# Changing a nanobody against an IclR-ED domain protein

The surface in question is a patch of helix, loop and strand where arginines lie beside hydrophobic side chains. It belongs to an IclR-ED domain-containing protein from Bosea sp. Tri-44, and the binder is a nanobody.

Target sequence: MPAIAPLMRQEATRRRVNVGLAAADGDMMVYLESFRYSPRSSFRTVVSGQRVPIELTSLGRAYLRALPQQEQIRELHVIAERRSRAWPQLEADIRASFTELETDGFCIVRWQPGVAAVAASILLPGLAPHALNMSIASSEPLPALRRTLGPWLLDLRRRCLADLEASLLPEN

Starting nanobody: QVQLVESGGGLVQPRGSLRLSCAASGFTSSIFFTSWYRQAPGKEREMVSTIDSDNGSTNYSDSVKGRFTISRDNAKNTVYLHMNSLKPEDTAVYYCNAVTRYGNPWGQGTQVTVSS

Numbering runs sequentially along each chain, not by an antibody scheme. Every structure and every shift in binding here is computed, and none has been checked by experiment. Each mutant is made from, and compared with, the best design so far, called the incumbent. The first incumbent is the starting nanobody, which has no reliably modelled position on the target.

## Mutant 1

Do F32M, F33P and S53Y damage the interface?

Prediction: Yes, binding likely suffers. The changes remove two aromatic rings from CDR1 and add one to CDR2. Proline may also constrain the loop, but neither design docks convincingly, so contacts offer no explanation.

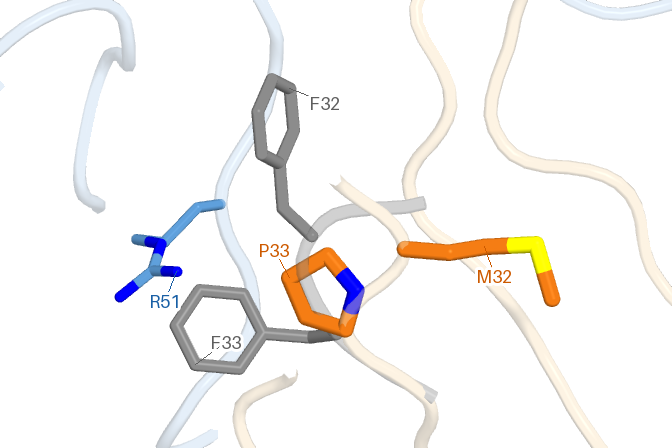
F33P and F32M with target Arg51, the old binder laid onto the new pose; close-ups show old side chains in gray, new ones in orange and target residues in blue. Throughout, dashed lines are the polar contacts of just the one model drawn; only those that persist from model to model count as bonds in the text.

## Mutant 2

Is the variant with S53D, V99L and N104I going to bind the target worse?

Prediction: Yes, worse. CDR2 gains a negative charge and CDR3 becomes more hydrophobic. The placement stays uncertain, leaving the cause open.

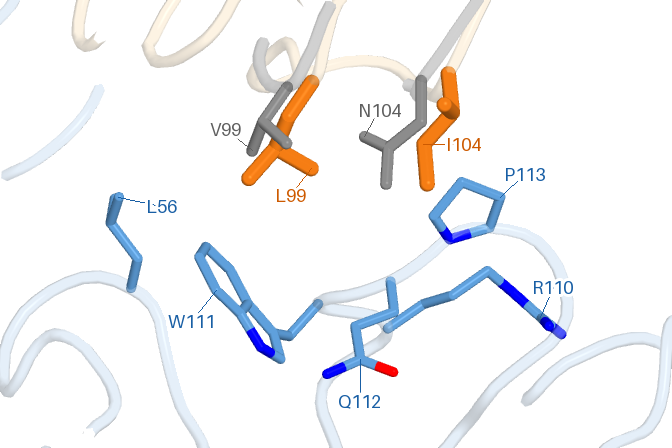
N104I and V99L with target Leu56 and Arg110 to Pro113.

## Mutant 3

Does the variant with S29D and S53E gain or lose affinity?

Prediction: Neither; affinity is about the same, and the incumbent stays. Acids in CDR1 and CDR2 could complement the target's arginines, but these two do not settle the nanobody into a dependable pose.

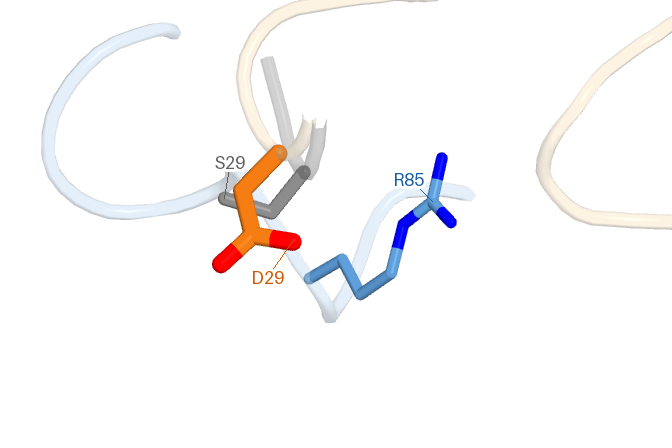
S29D with target Arg85.

## Mutant 4

With F32L, S53T and D54E, would you call the result a stronger or weaker binder?

Prediction: Weaker. The changes are fairly conservative: a CDR1 ring becomes aliphatic, and two CDR2 side chains each gain a carbon. Without a trustworthy pose, the loss cannot be traced.

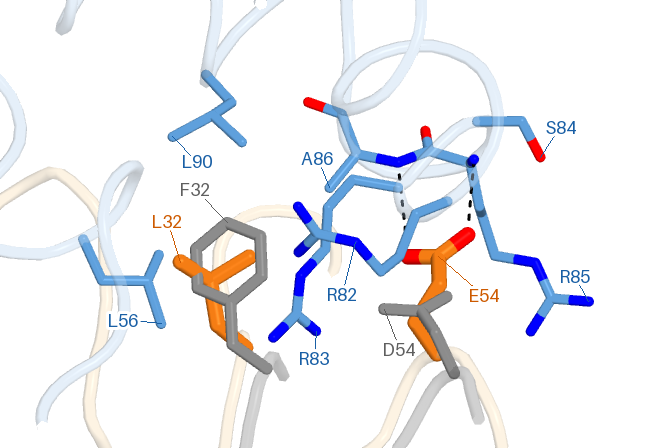
D54E and F32L with target Leu56, Arg82 to Ala86, and Leu90.

## Mutant 5

True or false: D54F and R101L make the nanobody a weaker binder.

Prediction: True, it becomes weaker. Hydrophobic side chains replace a CDR2 acid and a CDR3 base. Docking is still unresolved, and either change could be responsible.

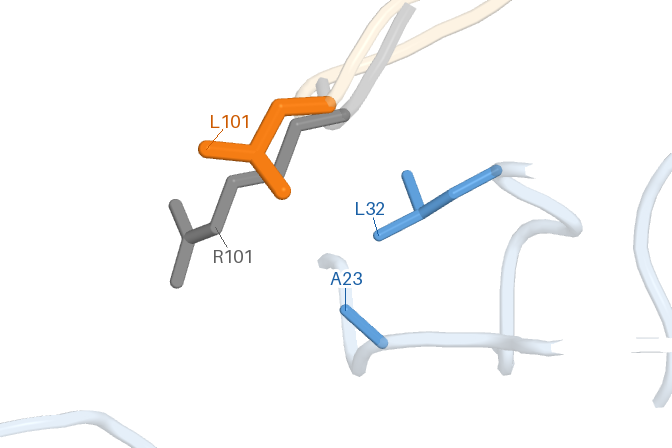
R101L with target Ala23 and Leu32, the old binder laid onto the new pose.

## Mutant 6

Would you be able to tell me whether S53E and R101L damage the interface?

Prediction: No, they likely benefit binding greatly, and this mutant becomes the incumbent. A well-defined pose appears. In CDR3, Leu101 rests against the target's helical Ala86, Gln89 and Leu90, while Glu53 in CDR2 only grazes target Arg85.

Leucine plausibly suits this partly hydrophobic spot better than arginine, whose charge could be repelled by the target's nearby arginines. Still, each change has appeared with another partner without a gain, so neither earns sole credit.

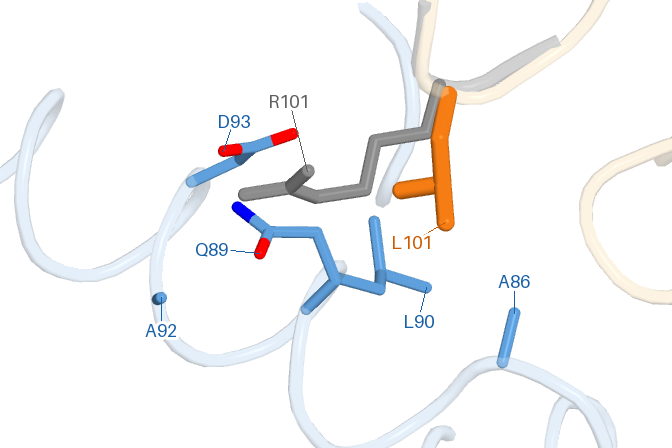
R101L with target Ala86, Gln89, Leu90, Ala92 and Asp93.

## Mutant 7

Is the variant with T28Q and F33I going to bind worse?

Prediction: Yes, far worse. At CDR1 position 28, glutamine brushes target Arg85 just as threonine does. The binder's Phe33 spans target Pro53, Leu56 and Trp111, whereas Ile33 reaches only the last two. This suggests that the hydrophobic patch needs the ring's breadth, though the changes are not tested separately.

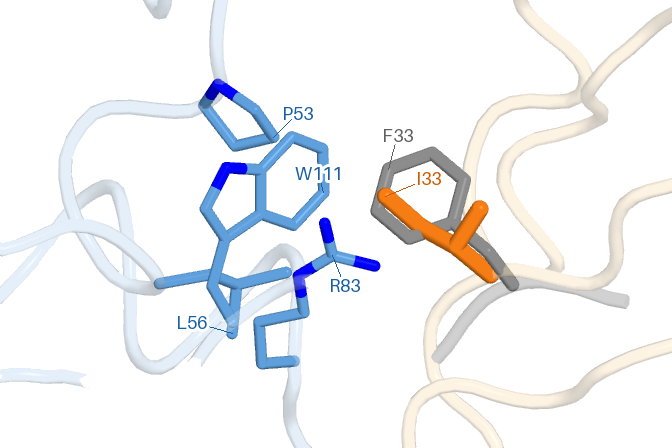
F33I with target Pro53, Leu56, Arg83 and Trp111.

## Mutant 8

Do I31V and F32N gain or lose affinity for the target?

Prediction: They lose a great deal, and the pose becomes unreliable. In the incumbent's CDR1, the Ile31 backbone hydrogen-bonds to target Arg85, and Phe32 nestles among target Leu56, Arg83, Ala86 and Leu90. Valine could in principle keep a backbone bond, so small, polar asparagine in that largely hydrophobic site is the likelier problem.

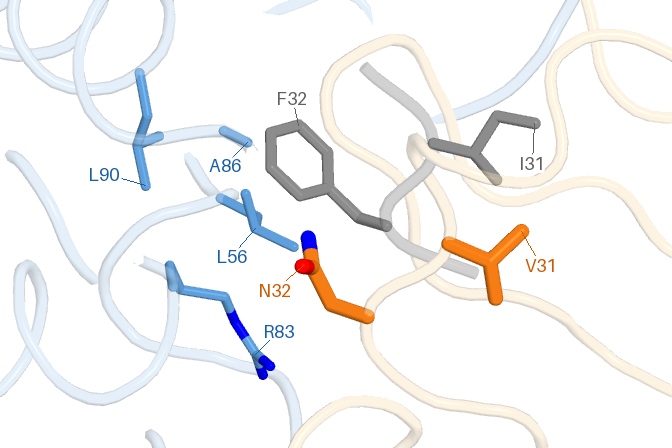
F32N and I31V with target Leu56, Arg83, Ala86 and Leu90.

## Mutant 9

If I31P, F32D and F33G were made, would the binder be stronger or weaker?

Prediction: Much weaker, with no credible placement. Both CDR1 rings disappear, leaving a charge and a gap where the incumbent covers target Leu56 and its neighbours. Proline may also distort the backbone that bonds to target Arg85.

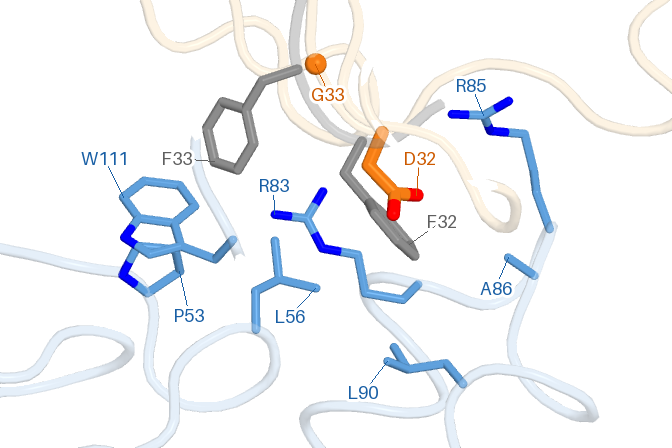
F32D and F33G laid onto the earlier design's pose, with target Pro53, Leu56, Arg83, Arg85, Ala86, Leu90 and Trp111.

## Mutant 10

True or false: D52E and N104D weaken binding.

Prediction: True, by a large margin, and the docking turns uncertain. The incumbent's Asp52 in CDR2 forms a salt bridge with target Arg83. Its Asn104 in CDR3 hydrogen-bonds to the backbone of target Trp111 and lies against Gln112 and Pro113. Glutamate may be too long for the bridge, and aspartate lacks asparagine's hydrogen-bond donor.

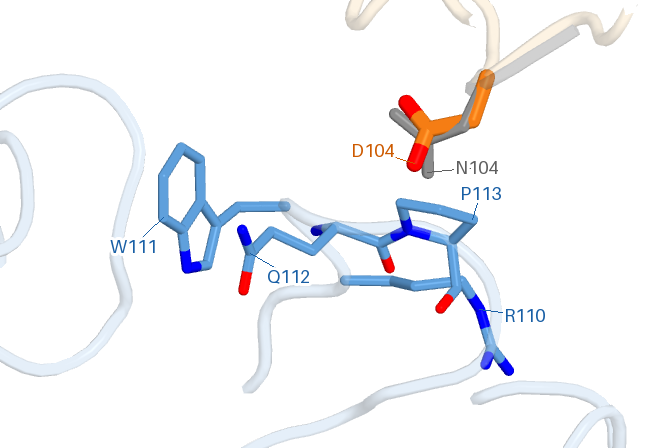
N104D laid onto the earlier design's pose, with target Arg110 to Pro113.

## Mutant 11

Do E53Y and N104I damage the interface?

Prediction: Yes, binding likely suffers badly, and no firm pose remains. The binder's Glu53 has only a glancing contact with target Arg85 to lose, though its charge may matter. Isoleucine, like aspartate, cannot donate a side-chain hydrogen bond to the target's Trp111 backbone, which hints that Asn104's amide is important.

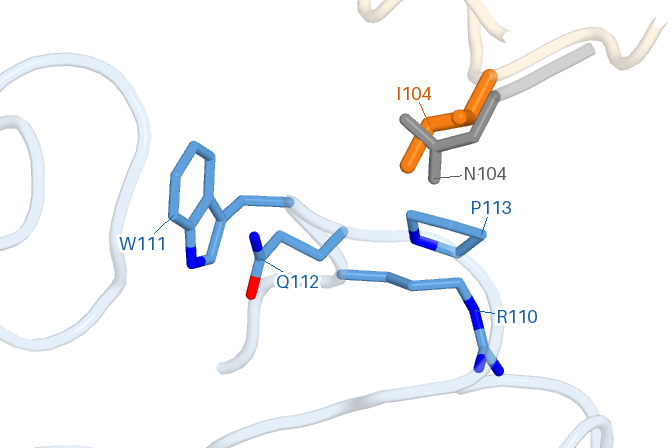
N104I laid onto the earlier design's pose, with target Arg110 to Pro113.

## Mutant 12

Is the variant with F33E and E53S going to bind worse?

Prediction: Yes, far worse, with its position in doubt. A carboxylate replaces the ring covering target Pro53, Leu56 and Trp111, probably a poor match for those nonpolar groups. Restoring the binder's Ser53 also removes an acid near target Arg85, which may contribute.

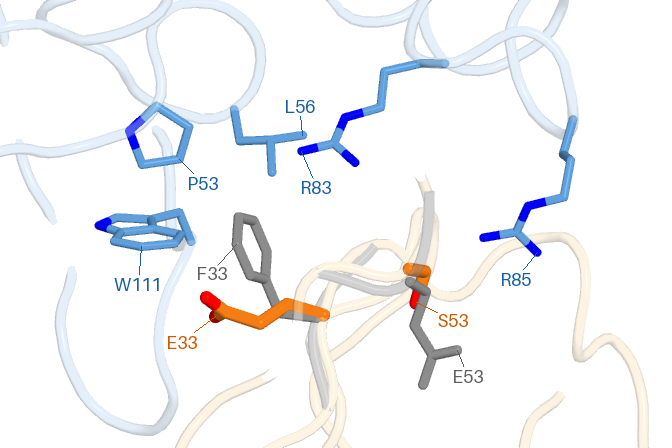
F33E and E53S laid onto the earlier design's pose, with target Pro53, Leu56, Arg83, Arg85 and Trp111.

## Mutant 13

Does the variant with T28I, S29D and S30M gain or lose affinity?

Prediction: It gains affinity and becomes the incumbent. Before, these CDR1 residues skim target Arg85 and Ala86 at most. Now the Ile28 backbone hydrogen-bonds to Arg85, and Asp29 lies against that arginine and forms a salt bridge with it. Met30 reaches target Ala86 and Gln89, while the binder's Leu101 trades Ala86 for Asp93.

The tighter hold on Arg85 is a plausible cause, although the three changes share the credit. S29D brings no gain as part of mutant 3, so it may help only once the nanobody is well seated.

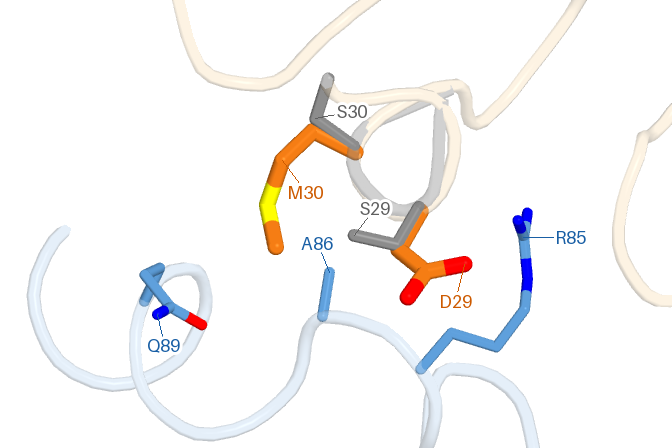
S29D and S30M with target Arg85, Ala86 and Gln89.

## Mutant 14

With V99T and Y102K, would you call the binder stronger or weaker?

Prediction: Stronger, and it takes over as incumbent. In CDR3, Thr99 sits against target Trp111 as the similarly shaped valine does. Tyr102's faint contact with target Gln89 goes, and Lys102 finds no lasting partner. In CDR1, Asp29 adds a backbone hydrogen bond to target Arg85, while Met30 leaves target Ala86. The contacts at the changed positions do not explain the gain.

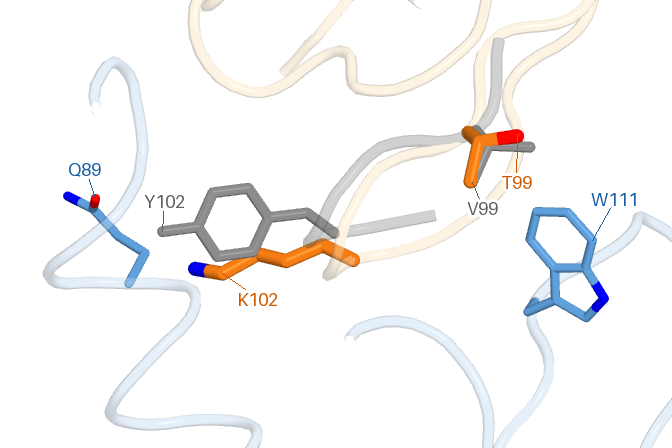
V99T and Y102K with target Gln89 and Trp111.

## Mutant 15

True or false: M30K and N55F make a weaker binder.

Prediction: True, much weaker. Lys30 meets target Ala86 instead of methionine's partner, Gln89. In CDR2, Phe55 presses against target Arg82, which asparagine only grazes. However, the binder's Ile28 and Asp29 lose their backbone bonds to target Arg85, and the Asp29 salt bridge breaks. A positive lysine near that arginine may unsettle CDR1, or the bulky ring may nudge the binder.

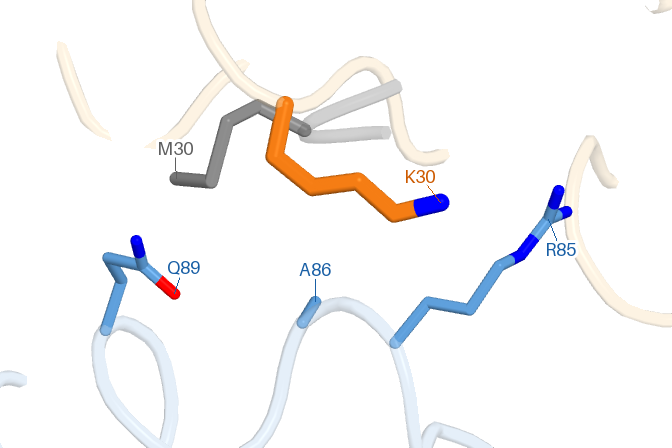
M30K with target Arg85, Ala86 and Gln89.

## Mutant 16

Do D29P and L101I damage the interface?

Prediction: Yes, binding likely suffers greatly. Pro29 has neither a charge nor a backbone NH, and it keeps neither of aspartate's bonds to target Arg85. Ile101 retains target Gln89 and Leu90 but swaps Asp93 for Ala86.

The pose shifts: the binder's Ile28 and Ile31 lose their bonds to Arg85, and its Phe32 leaves Leu90. New contacts, from binder Met30 to target Ala86 and from framework Met47 and Ser61 to target Phe43, apparently fail to compensate.

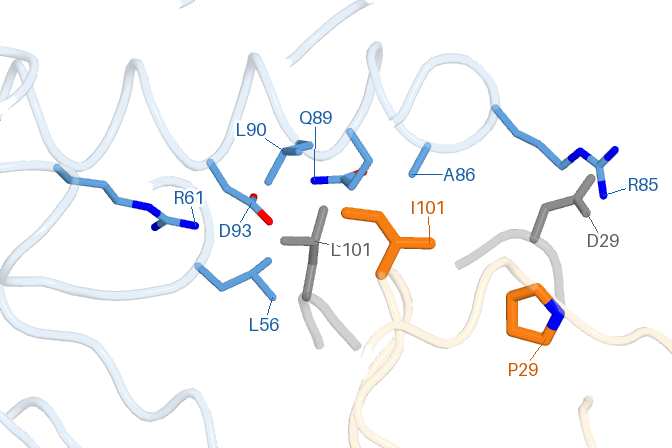
L101I and D29P with target Leu56, Arg61, Arg85, Ala86, Gln89, Leu90 and Asp93.

## What does this target want?

The best design is mutant 14, carrying T28I, S29D, S30M, S53E, V99T, R101L and Y102K. Its interface is confidently modelled, and it is predicted to bind far better than the start.

Final nanobody: QVQLVESGGGLVQPRGSLRLSCAASGFIDMIFFTSWYRQAPGKEREMVSTIDEDNGSTNYSDSVKGRFTISRDNAKNTVYLHMNSLKPEDTAVYYCNATTLKGNPWGQGTQVTVSS

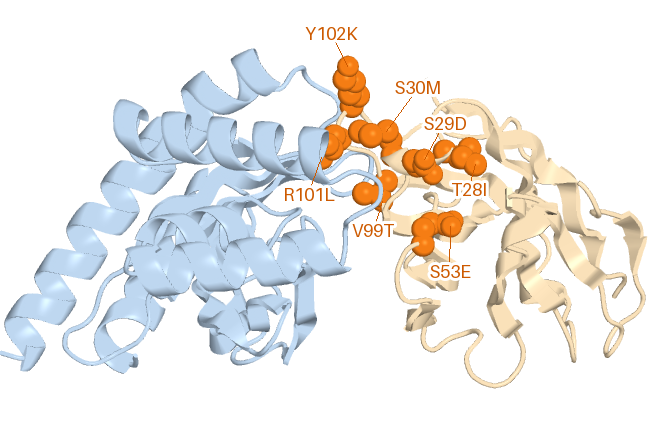
The whole final complex, target pale blue and binder pale orange, with side chains that differ from the start as orange spheres.

The predictions favor acids and backbone hydrogen bonds around the target's arginines. The binder's Asp29 pairs with Arg85, Asp52 with Arg83, and Asp54 with both, while the backbones of binder residues 28, 29 and 31 also hold Arg85.

They also favor hydrophobic cover alongside. The binder's Phe32 and Phe33 share target Leu56 and extend to Leu90 and Trp111 respectively, while its Leu101 and Met30 lie on the helix around Gln89. Binder Asn104 supplies an amide for the Trp111 backbone, Thr99 meets that residue too, and Tyr37, Asn97 and Trp106 gather around target Pro113.

They disfavor smaller or polar replacements for the two phenylalanines, loss of the amide at binder position 104, and proline or added positive charge in the CDR1 stretch facing Arg85. Because every mutant combines changes, these single-position preferences remain inferences.